Improving the predicted binding of a nanobody to a YcgL domain protein

The target was the YcgL domain-containing protein CAL65_18275 from Gammaproteobacteria.

Target sequence: MHCSIYKGRRNEDTYLFIPCKDDFSSVPEAVLKALGEPIHVMDLVLTPERRLARSEAKEVLSGLLHKGCYVQLPPRDEELL

Starting nanobody, numbered sequentially rather than by an antibody scheme: QVQLQESGGGLVQAGGSLRLSCAASRSLSSFYIMNWYRQPPGMQRELVATILSRNLTDYADSVKGRFTISRDRARNTVYLQMNSLKPEDTGVYYCNAHDRYPPSPGGGEYWGQGTQVTVSS

Structure prediction before any mutation:
Amino acid sequence: MHCSIYKGRRNEDTYLFIPCKDDFSSVPEAVLKALGEPIHVMDLVLTPERRLARSEAKEVLSGLLHKGCYVQLPPRDEELL
Amino acid sequence: QVQLQESGGGLVQAGGSLRLSCAASRSLSSFYIMNWYRQPPGMQRELVATILSRNLTDYADSVKGRFTISRDRARNTVYLQMNSLKPEDTGVYYCNAHDRYPPSPGGGEYWGQGTQVTVSS
């Protein structure tokens, strides 16, 4: 599955994954507002077996398939909800 | 199956304060974002405050500096502290959350039933 990865101008430790480059139509307004202007980082082909630095590929694929986006938060536990 | 229950609304004089609570039926860490929306009388629902992490929060311009969103992980609760309230803050306030791992297509977004806030002049 192809996806495009963006970071937020207001927080460079939070990443947004979407299935179609520059198509933010499935991203909740609150996410886009909180992150600020999305800055394109890279494109990749994602498979369930693909190794990612901070997330499981299956979790990202689930978000992309079910919601049309996936938000990767900073890894430190005290910063999560 | 996820329940969000708002509380803390009421009638308050302009300049006063209220704290809204949104209790979730699951661990807050199962969501990647939680929001407060409000619906003023006769108007569309509007985004008021957002929390993605302890340090990543955002606010509508009209409430910035007066409202604070926060969370208590032990109680599975998100708060909206509302200070310096104005009559234009009147409306029904809704809690909203999105699953980190949506369980099905089109699923994973949850809303509370709302709590009424009325600010008199």

Nothing was measured in the laboratory; all structures and effects on binding were computed predictions.

1. The first step made I51A/S53D/L56V in CDR2, whose original residues touched target L81, E79 and N11, respectively. The predicted effect was negative, so the starting design remained the running best. V56 still met N11, but A51 lost L81, and D53 turned toward target T14, L73 and P74. A looser hold on the target's C-terminal tail may have contributed, though no mutation was isolated.

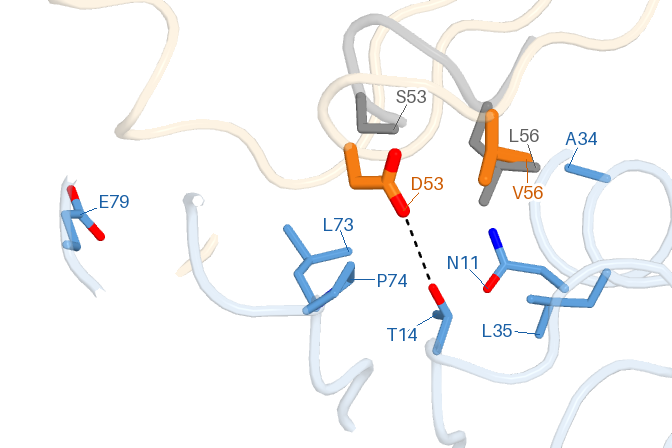
S53D/L56V near target N11, T14 and E79, with old side chains gray, new ones orange and target residues blue. In every panel, a dashed line is a polar contact in that particular model; the text follows the consensus of the predictions, so the two can differ.

2. D58N removed the charge from a CDR2 residue that formed salt bridges with target R10 and K33. The predicted effect was neutral, and the mutation was not kept. N58 hydrogen-bonded to R10 and still lay against target A34, suggesting that the salt bridges were dispensable.

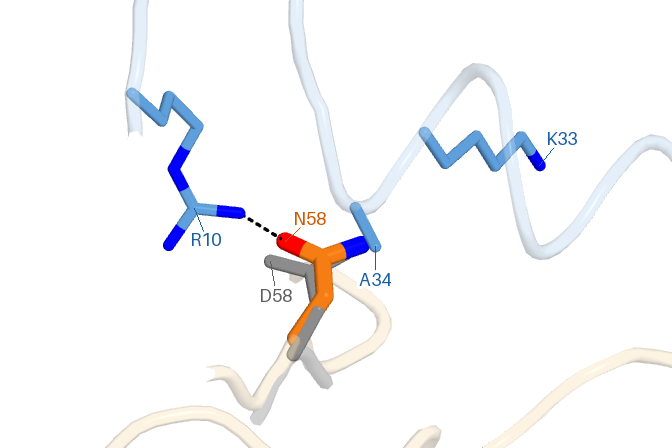
D58N beside target R10, K33 and A34.

3. R54E reversed the charge of a CDR2 residue whose backbone hydrogen-bonded to that of target E79. Predicted binding hardly changed, and arginine stayed. E54 had no lasting contact, and binder L28 and I51 left target L81, while binder L56 gained target T14. The contacts did not explain why these losses were tolerated.

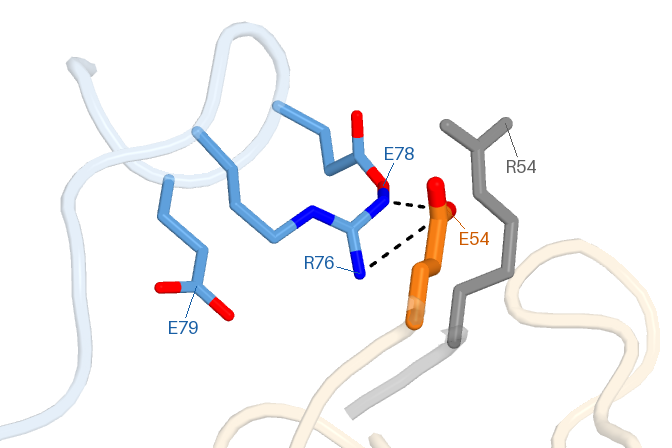
R54E beside target R76, E78 and E79.

4. Y59W/P102G/S104D spanned CDR2 and CDR3. The backbone of Y59 bonded to target K33, P102 both bonded to and rested on target H66, and S104 grazed H66. With a neutral predicted effect, the running best stood. W59 preserved its backbone bond, G102 bonded to target S62, and D104 made no stable contact. New contacts from binder Y101 to target Y70 and V71 perhaps offset the loop's departure from H66.

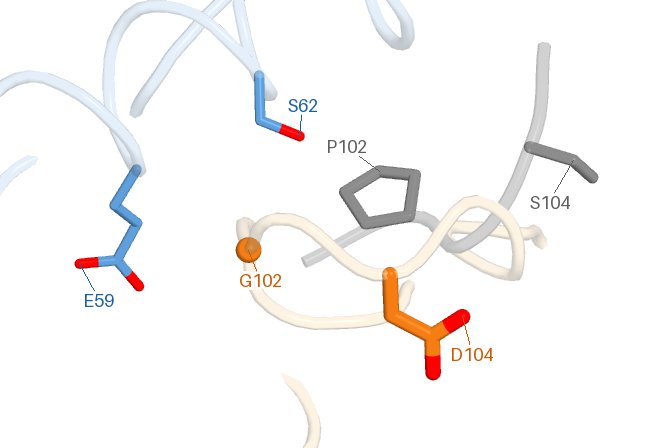
P102G/S104D near target E59 and S62, with the old binder laid onto the new pose.

5. S29A/I33L/L52M/P102T altered all three CDRs. In CDR1, S29 brushed target L81 and I33 lay on the helical target residues A30 and V31; L52 touched target L73, and P102 target H66. The predicted effect was positive, making this the running best. L33 added target P28, and M52 moved onto target V31 and V71. A29 and T102 made only glancing contacts, while binder Y101 gained target S62, G63 and Y70. Better hydrophobic packing was a plausible cause, but no single mutation could be credited.

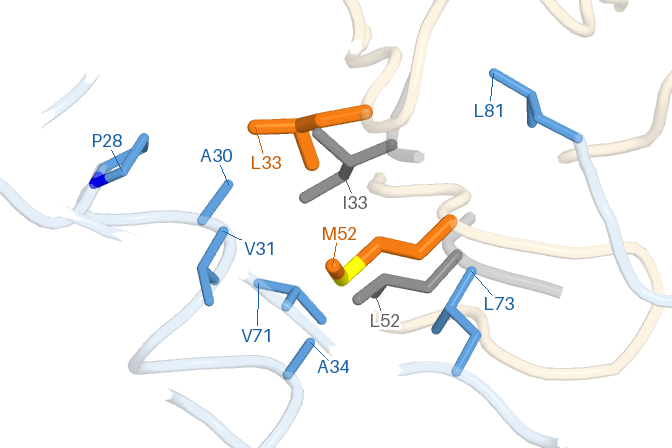
I33L/L52M among target P28, A30, V31, V71 and L73.

6. D58W put a large aromatic residue in place of the aspartate paired with target R10 and K33. The predicted effect was neutral, so D58 remained. W58 lay against target K33 and A34, where nonpolar contact with the lysine's carbon chain and the alanine may have replaced what the charge supplied.

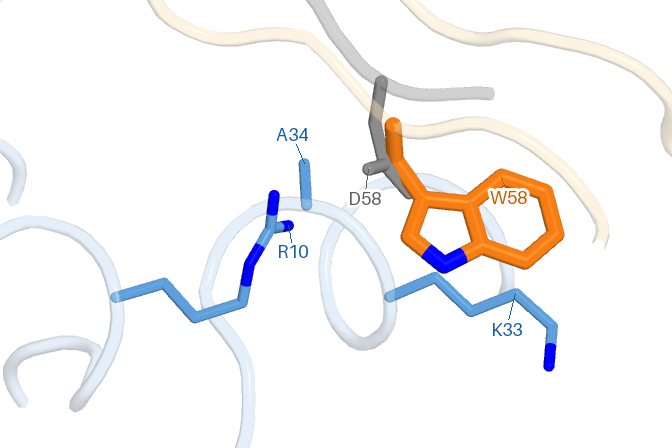
D58W beside target R10, K33 and A34.

7. M52I/L56M/D58S changed CDR2, where M52 touched target V31 and V71, L56 touched target T14, and D58 held its salt bridges. The set had a negative predicted effect and was discarded. M56 spread across target N11, T14, A34 and L35, but I52 retained only V31 and S58 only A34. Serine may have given up the salt bridges without compensation, although the mutations could not be separated.

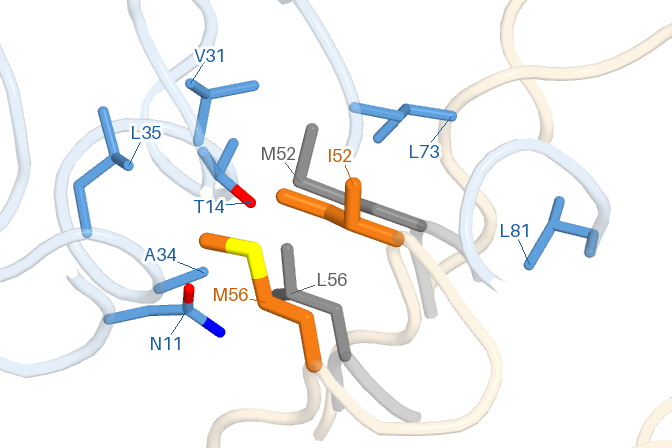
M52I/L56M near target N11, T14, V31, A34 and L35.

8. I51Y enlarged a CDR2 residue that rested on target L81. Predicted binding was essentially unchanged, and I51 was retained. Both Y51 and binder M34 lost L81, a cost possibly balanced by binder M52 reaching target L73 and binder L56 reaching target N11 and A34.

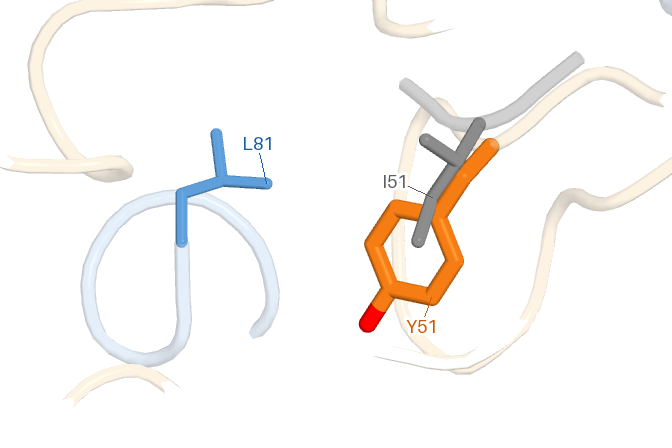
I51Y beside target L81.

9. M52I/D58S/P103L/G108S combined two mutations from step 7 with two in CDR3, where P103 touched target H66 and the G108 backbone bonded to target K67. The predicted effect was negative, and none was kept. I52 and S58 again held only target V31 and A34, respectively, while L103 left H66 and S108 merely skimmed K67. The shared pair was a likely suspect, but the CDR3 losses could also have mattered.

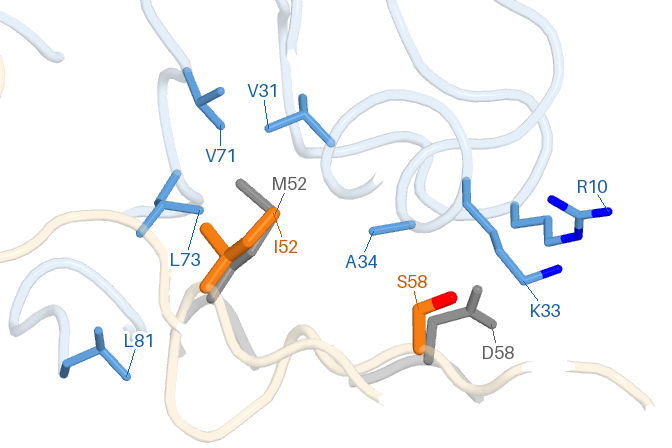
M52I/D58S near target R10, V31, K33, A34 and V71.

10. L33F introduced a ring where the CDR1 leucine fitted against target P28, A30 and V31. The predicted effect was strongly negative, and leucine stayed. The binder could no longer be placed reliably on the target, so no contacts could be read. Phenylalanine was probably too bulky for this spot at the start of the helix.

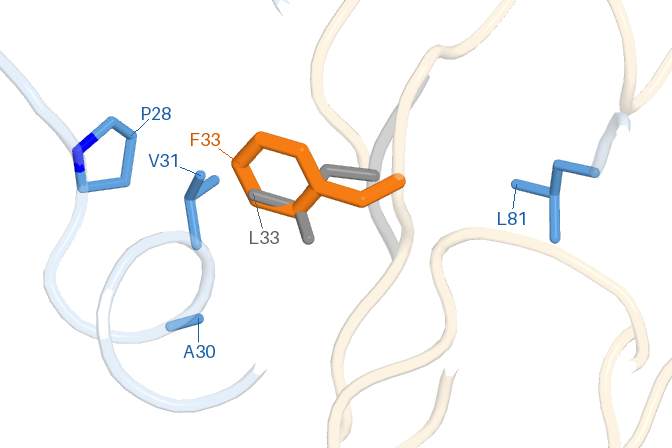
L33F with target P28, A30 and V31.

11. L33S/M52F/L56M/Y101N replaced the same leucine, along with M52 on target V31 and V71, L56 on target T14, and Y101 on target G63, K67 and Y70. A strongly negative predicted effect ruled the set out. No dependable binding arrangement emerged. Small polar residues at 33 and 101 may have removed needed packing, or F52 may have crowded the interface.

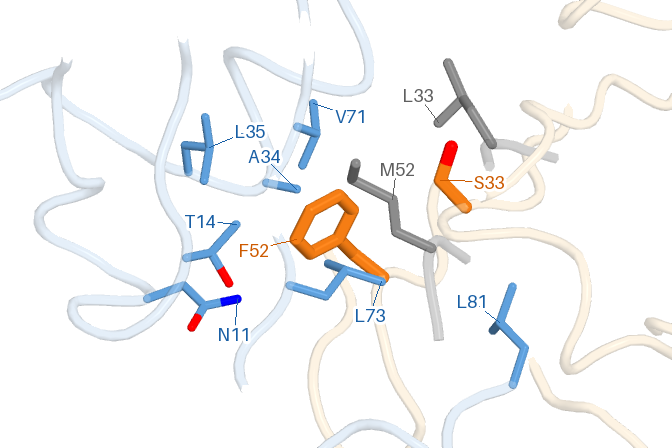
L33S/M52F with target A34, L35, V71 and L73.

12. Y32R/M52L/S53G/Y59V altered CDR1 and CDR2. Y32 and M52 shared target V71, S53 touched target E79, and the Y59 backbone bonded to target K33. The predicted effect was strongly negative, leaving the running best in place. R32 bonded to the V71 backbone, L52 shifted to target L73, G53 made little contact, and V59 kept its bond. Binder positions 33 and 52 both lost target V31. Placing a charge by this hydrophobic patch was one possible cause.

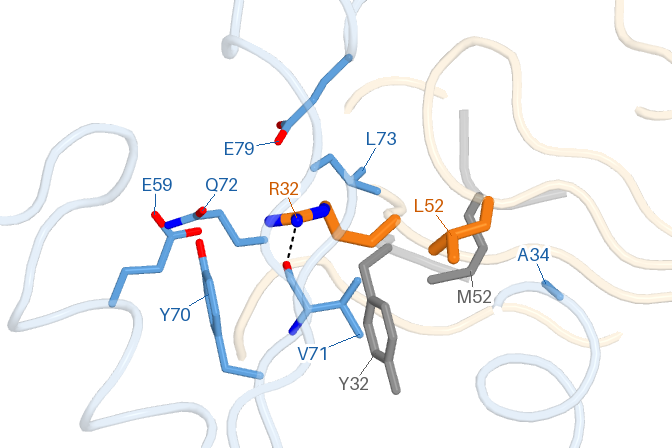
Y32R/M52L near target Y70, V71 and L73.

13. In R54L/D58W/T102P, the outgoing R54 only grazed target E78 and L80, D58 paired with target R10 and K33, and T102 brushed target S62. The predicted effect was positive, and this became the running best. L54 lay against target E79 with a backbone hydrogen bond, W58 covered target K33 and A34, and the restored P102 engaged target H66 and K67. Since D58W alone had been neutral, the gain probably involved L54, P102 or the combination.

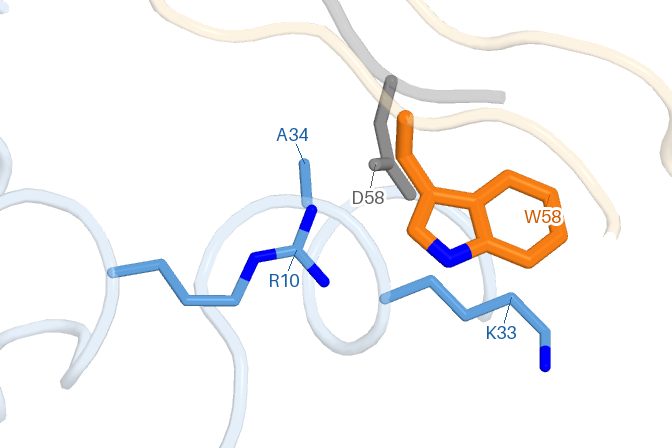
D58W with target R10, K33 and A34.

14. S53Q lengthened a CDR2 residue that now touched target L80. Its predicted effect was negative, so serine was kept. Like aspartate in step 1, Q53 left the tail for target T14, L73 and P74, and binder N55 lost a hydrogen bond to target E79. Larger side chains here seemed to disturb the loop's fit against the tail.

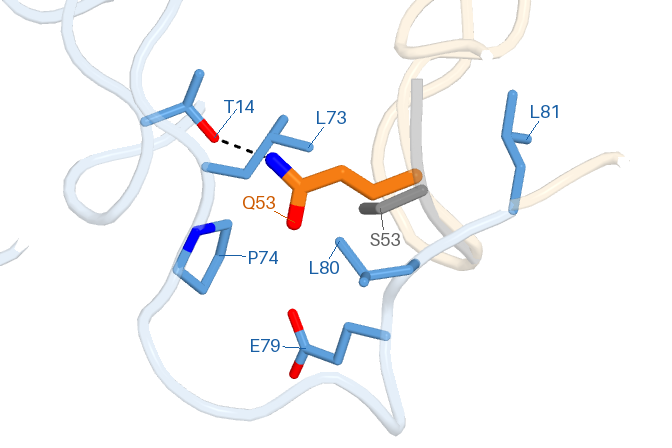
S53Q among target T14, L73, P74 and L80.

15. L28F changed a CDR1 leucine in contact with target L81. The predicted effect proved negative, and the mutation was dropped. F28 scarcely reached L81, while binder I51 and S53 lost target L81 and L80, respectively. The rigid ring probably accommodated the tail less well than leucine.

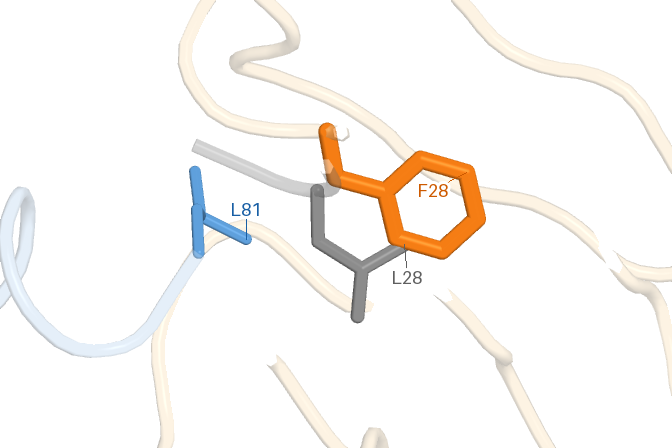
L28F beside target L81.

16. L54K placed a positive charge where leucine held target E79. The running best stayed, as the predicted effect was negative. K54 only brushed target E78 and L80, much as arginine had before step 13, and binder N55 and R71 lost hydrogen bonds to the tail. In this design, leucine's packing apparently counted for more than a charge opposite to that of the acidic tail.

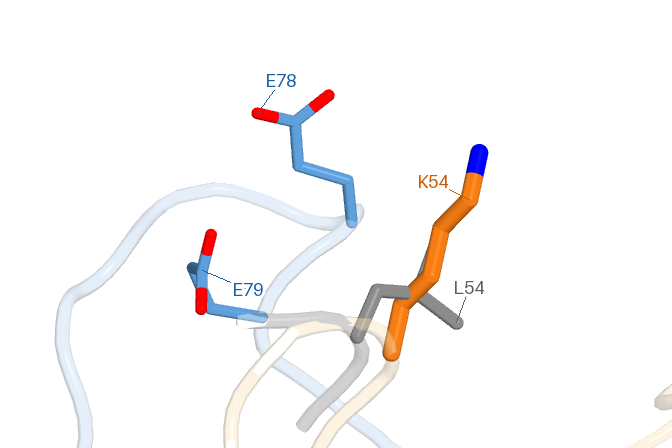
L54K beside target E78 and E79.

17. T50E/Y101L/S104D changed T50 in CDR2, which touched target A30, and two CDR3 residues, Y101 against target E59 and S104 close to target H66. The predicted effect was strongly negative, and the set was rejected. The modelled complex was too uncertain to interpret. Burying glutamate against the helix or removing the tyrosine ring could each have been responsible.

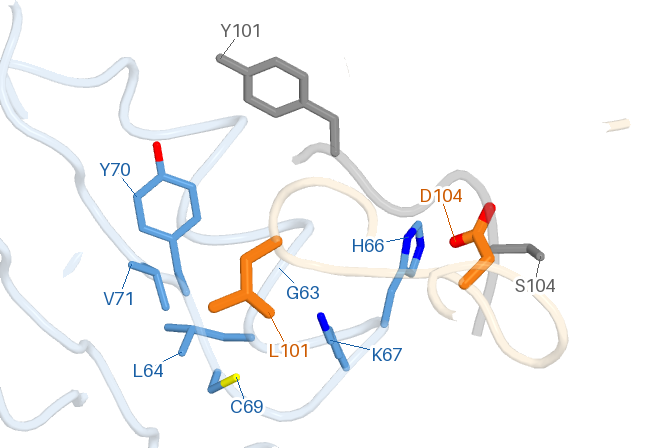
Y101L/S104D near target H66, K67 and Y70, with the variant laid onto the earlier design's pose.

18. M52I, now alone, replaced the methionine lying on target V31 and V71. The predicted effect was positive, and the mutation was carried forward. I52 kept only V31, but binder Y32 and R100 gained target L73, so the compact side chain may have let other residues settle closer. The setbacks in steps 7 and 9 therefore probably arose from the accompanying mutations, such as D58S, or from the earlier background.

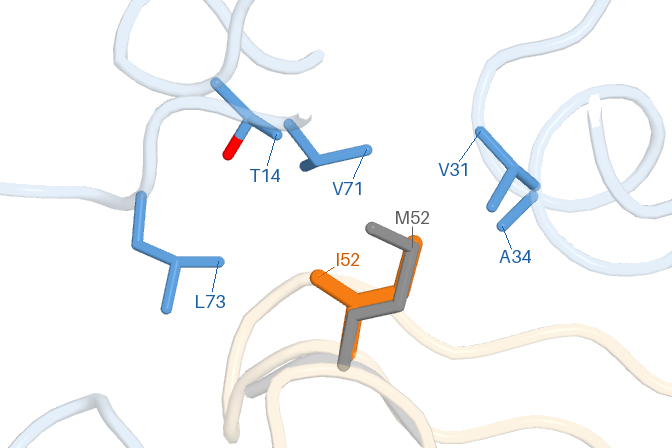
M52I among target V31, A34, V71 and L73.

The design from step 18 was the best overall, with far better predicted binding than the start. It carried S29A/I33L/L52I/R54L/D58W, position 102 having returned to proline.

Final nanobody: QVQLQESGGGLVQAGGSLRLSCAASRSLASFYLMNWYRQPPGMQRELVATIISLNLTWYADSVKGRFTISRDRARNTVYLQMNSLKPEDTGVYYCNAHDRYPPSPGGGEYWGQGTQVTVSS

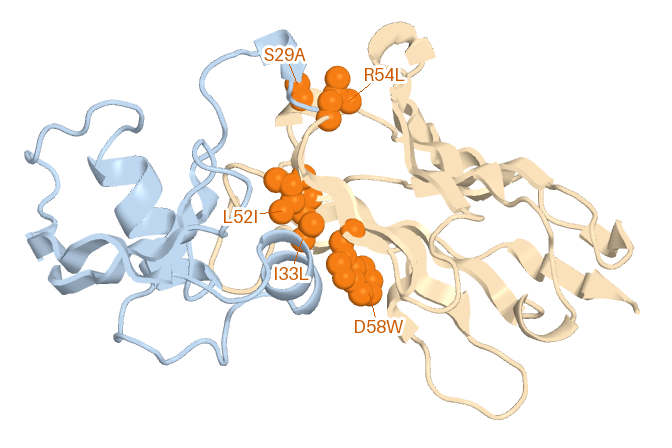
The final complex, with the target pale blue, the binder pale orange and side chains that differ from the start as orange spheres.

The predictions favored closely fitted, mostly nonpolar side chains against the target surface formed by P28, A30, V31, V71 and L73. Binder Y32, L33, L47, T50 and I52 covered it, with medium-sized aliphatic residues preferred at 33 and 52. Nearby, binder position 58 accepted aspartate, asparagine or tryptophan and needed no charge.

At the target's tail, the favored design surrounded L81 with binder L28, M34 and I51, kept a small serine at 53, and set a leucine at 54 against target E79. Framework R71 and R73, never varied, hydrogen-bonded to the tail's backbone. In CDR3, Y101 met target E59, while prolines and glycine backbones held target H66 and K67.

The clearest things to avoid were phenylalanine at binder position 33 and, less severely, phenylalanine at 28, glutamine at 53 and lysine at 54. Charges at 32 or 50, serine at 33 or 58, and replacement of Y101 were also disfavored in the predictions, but only in combinations that left their individual effects uncertain.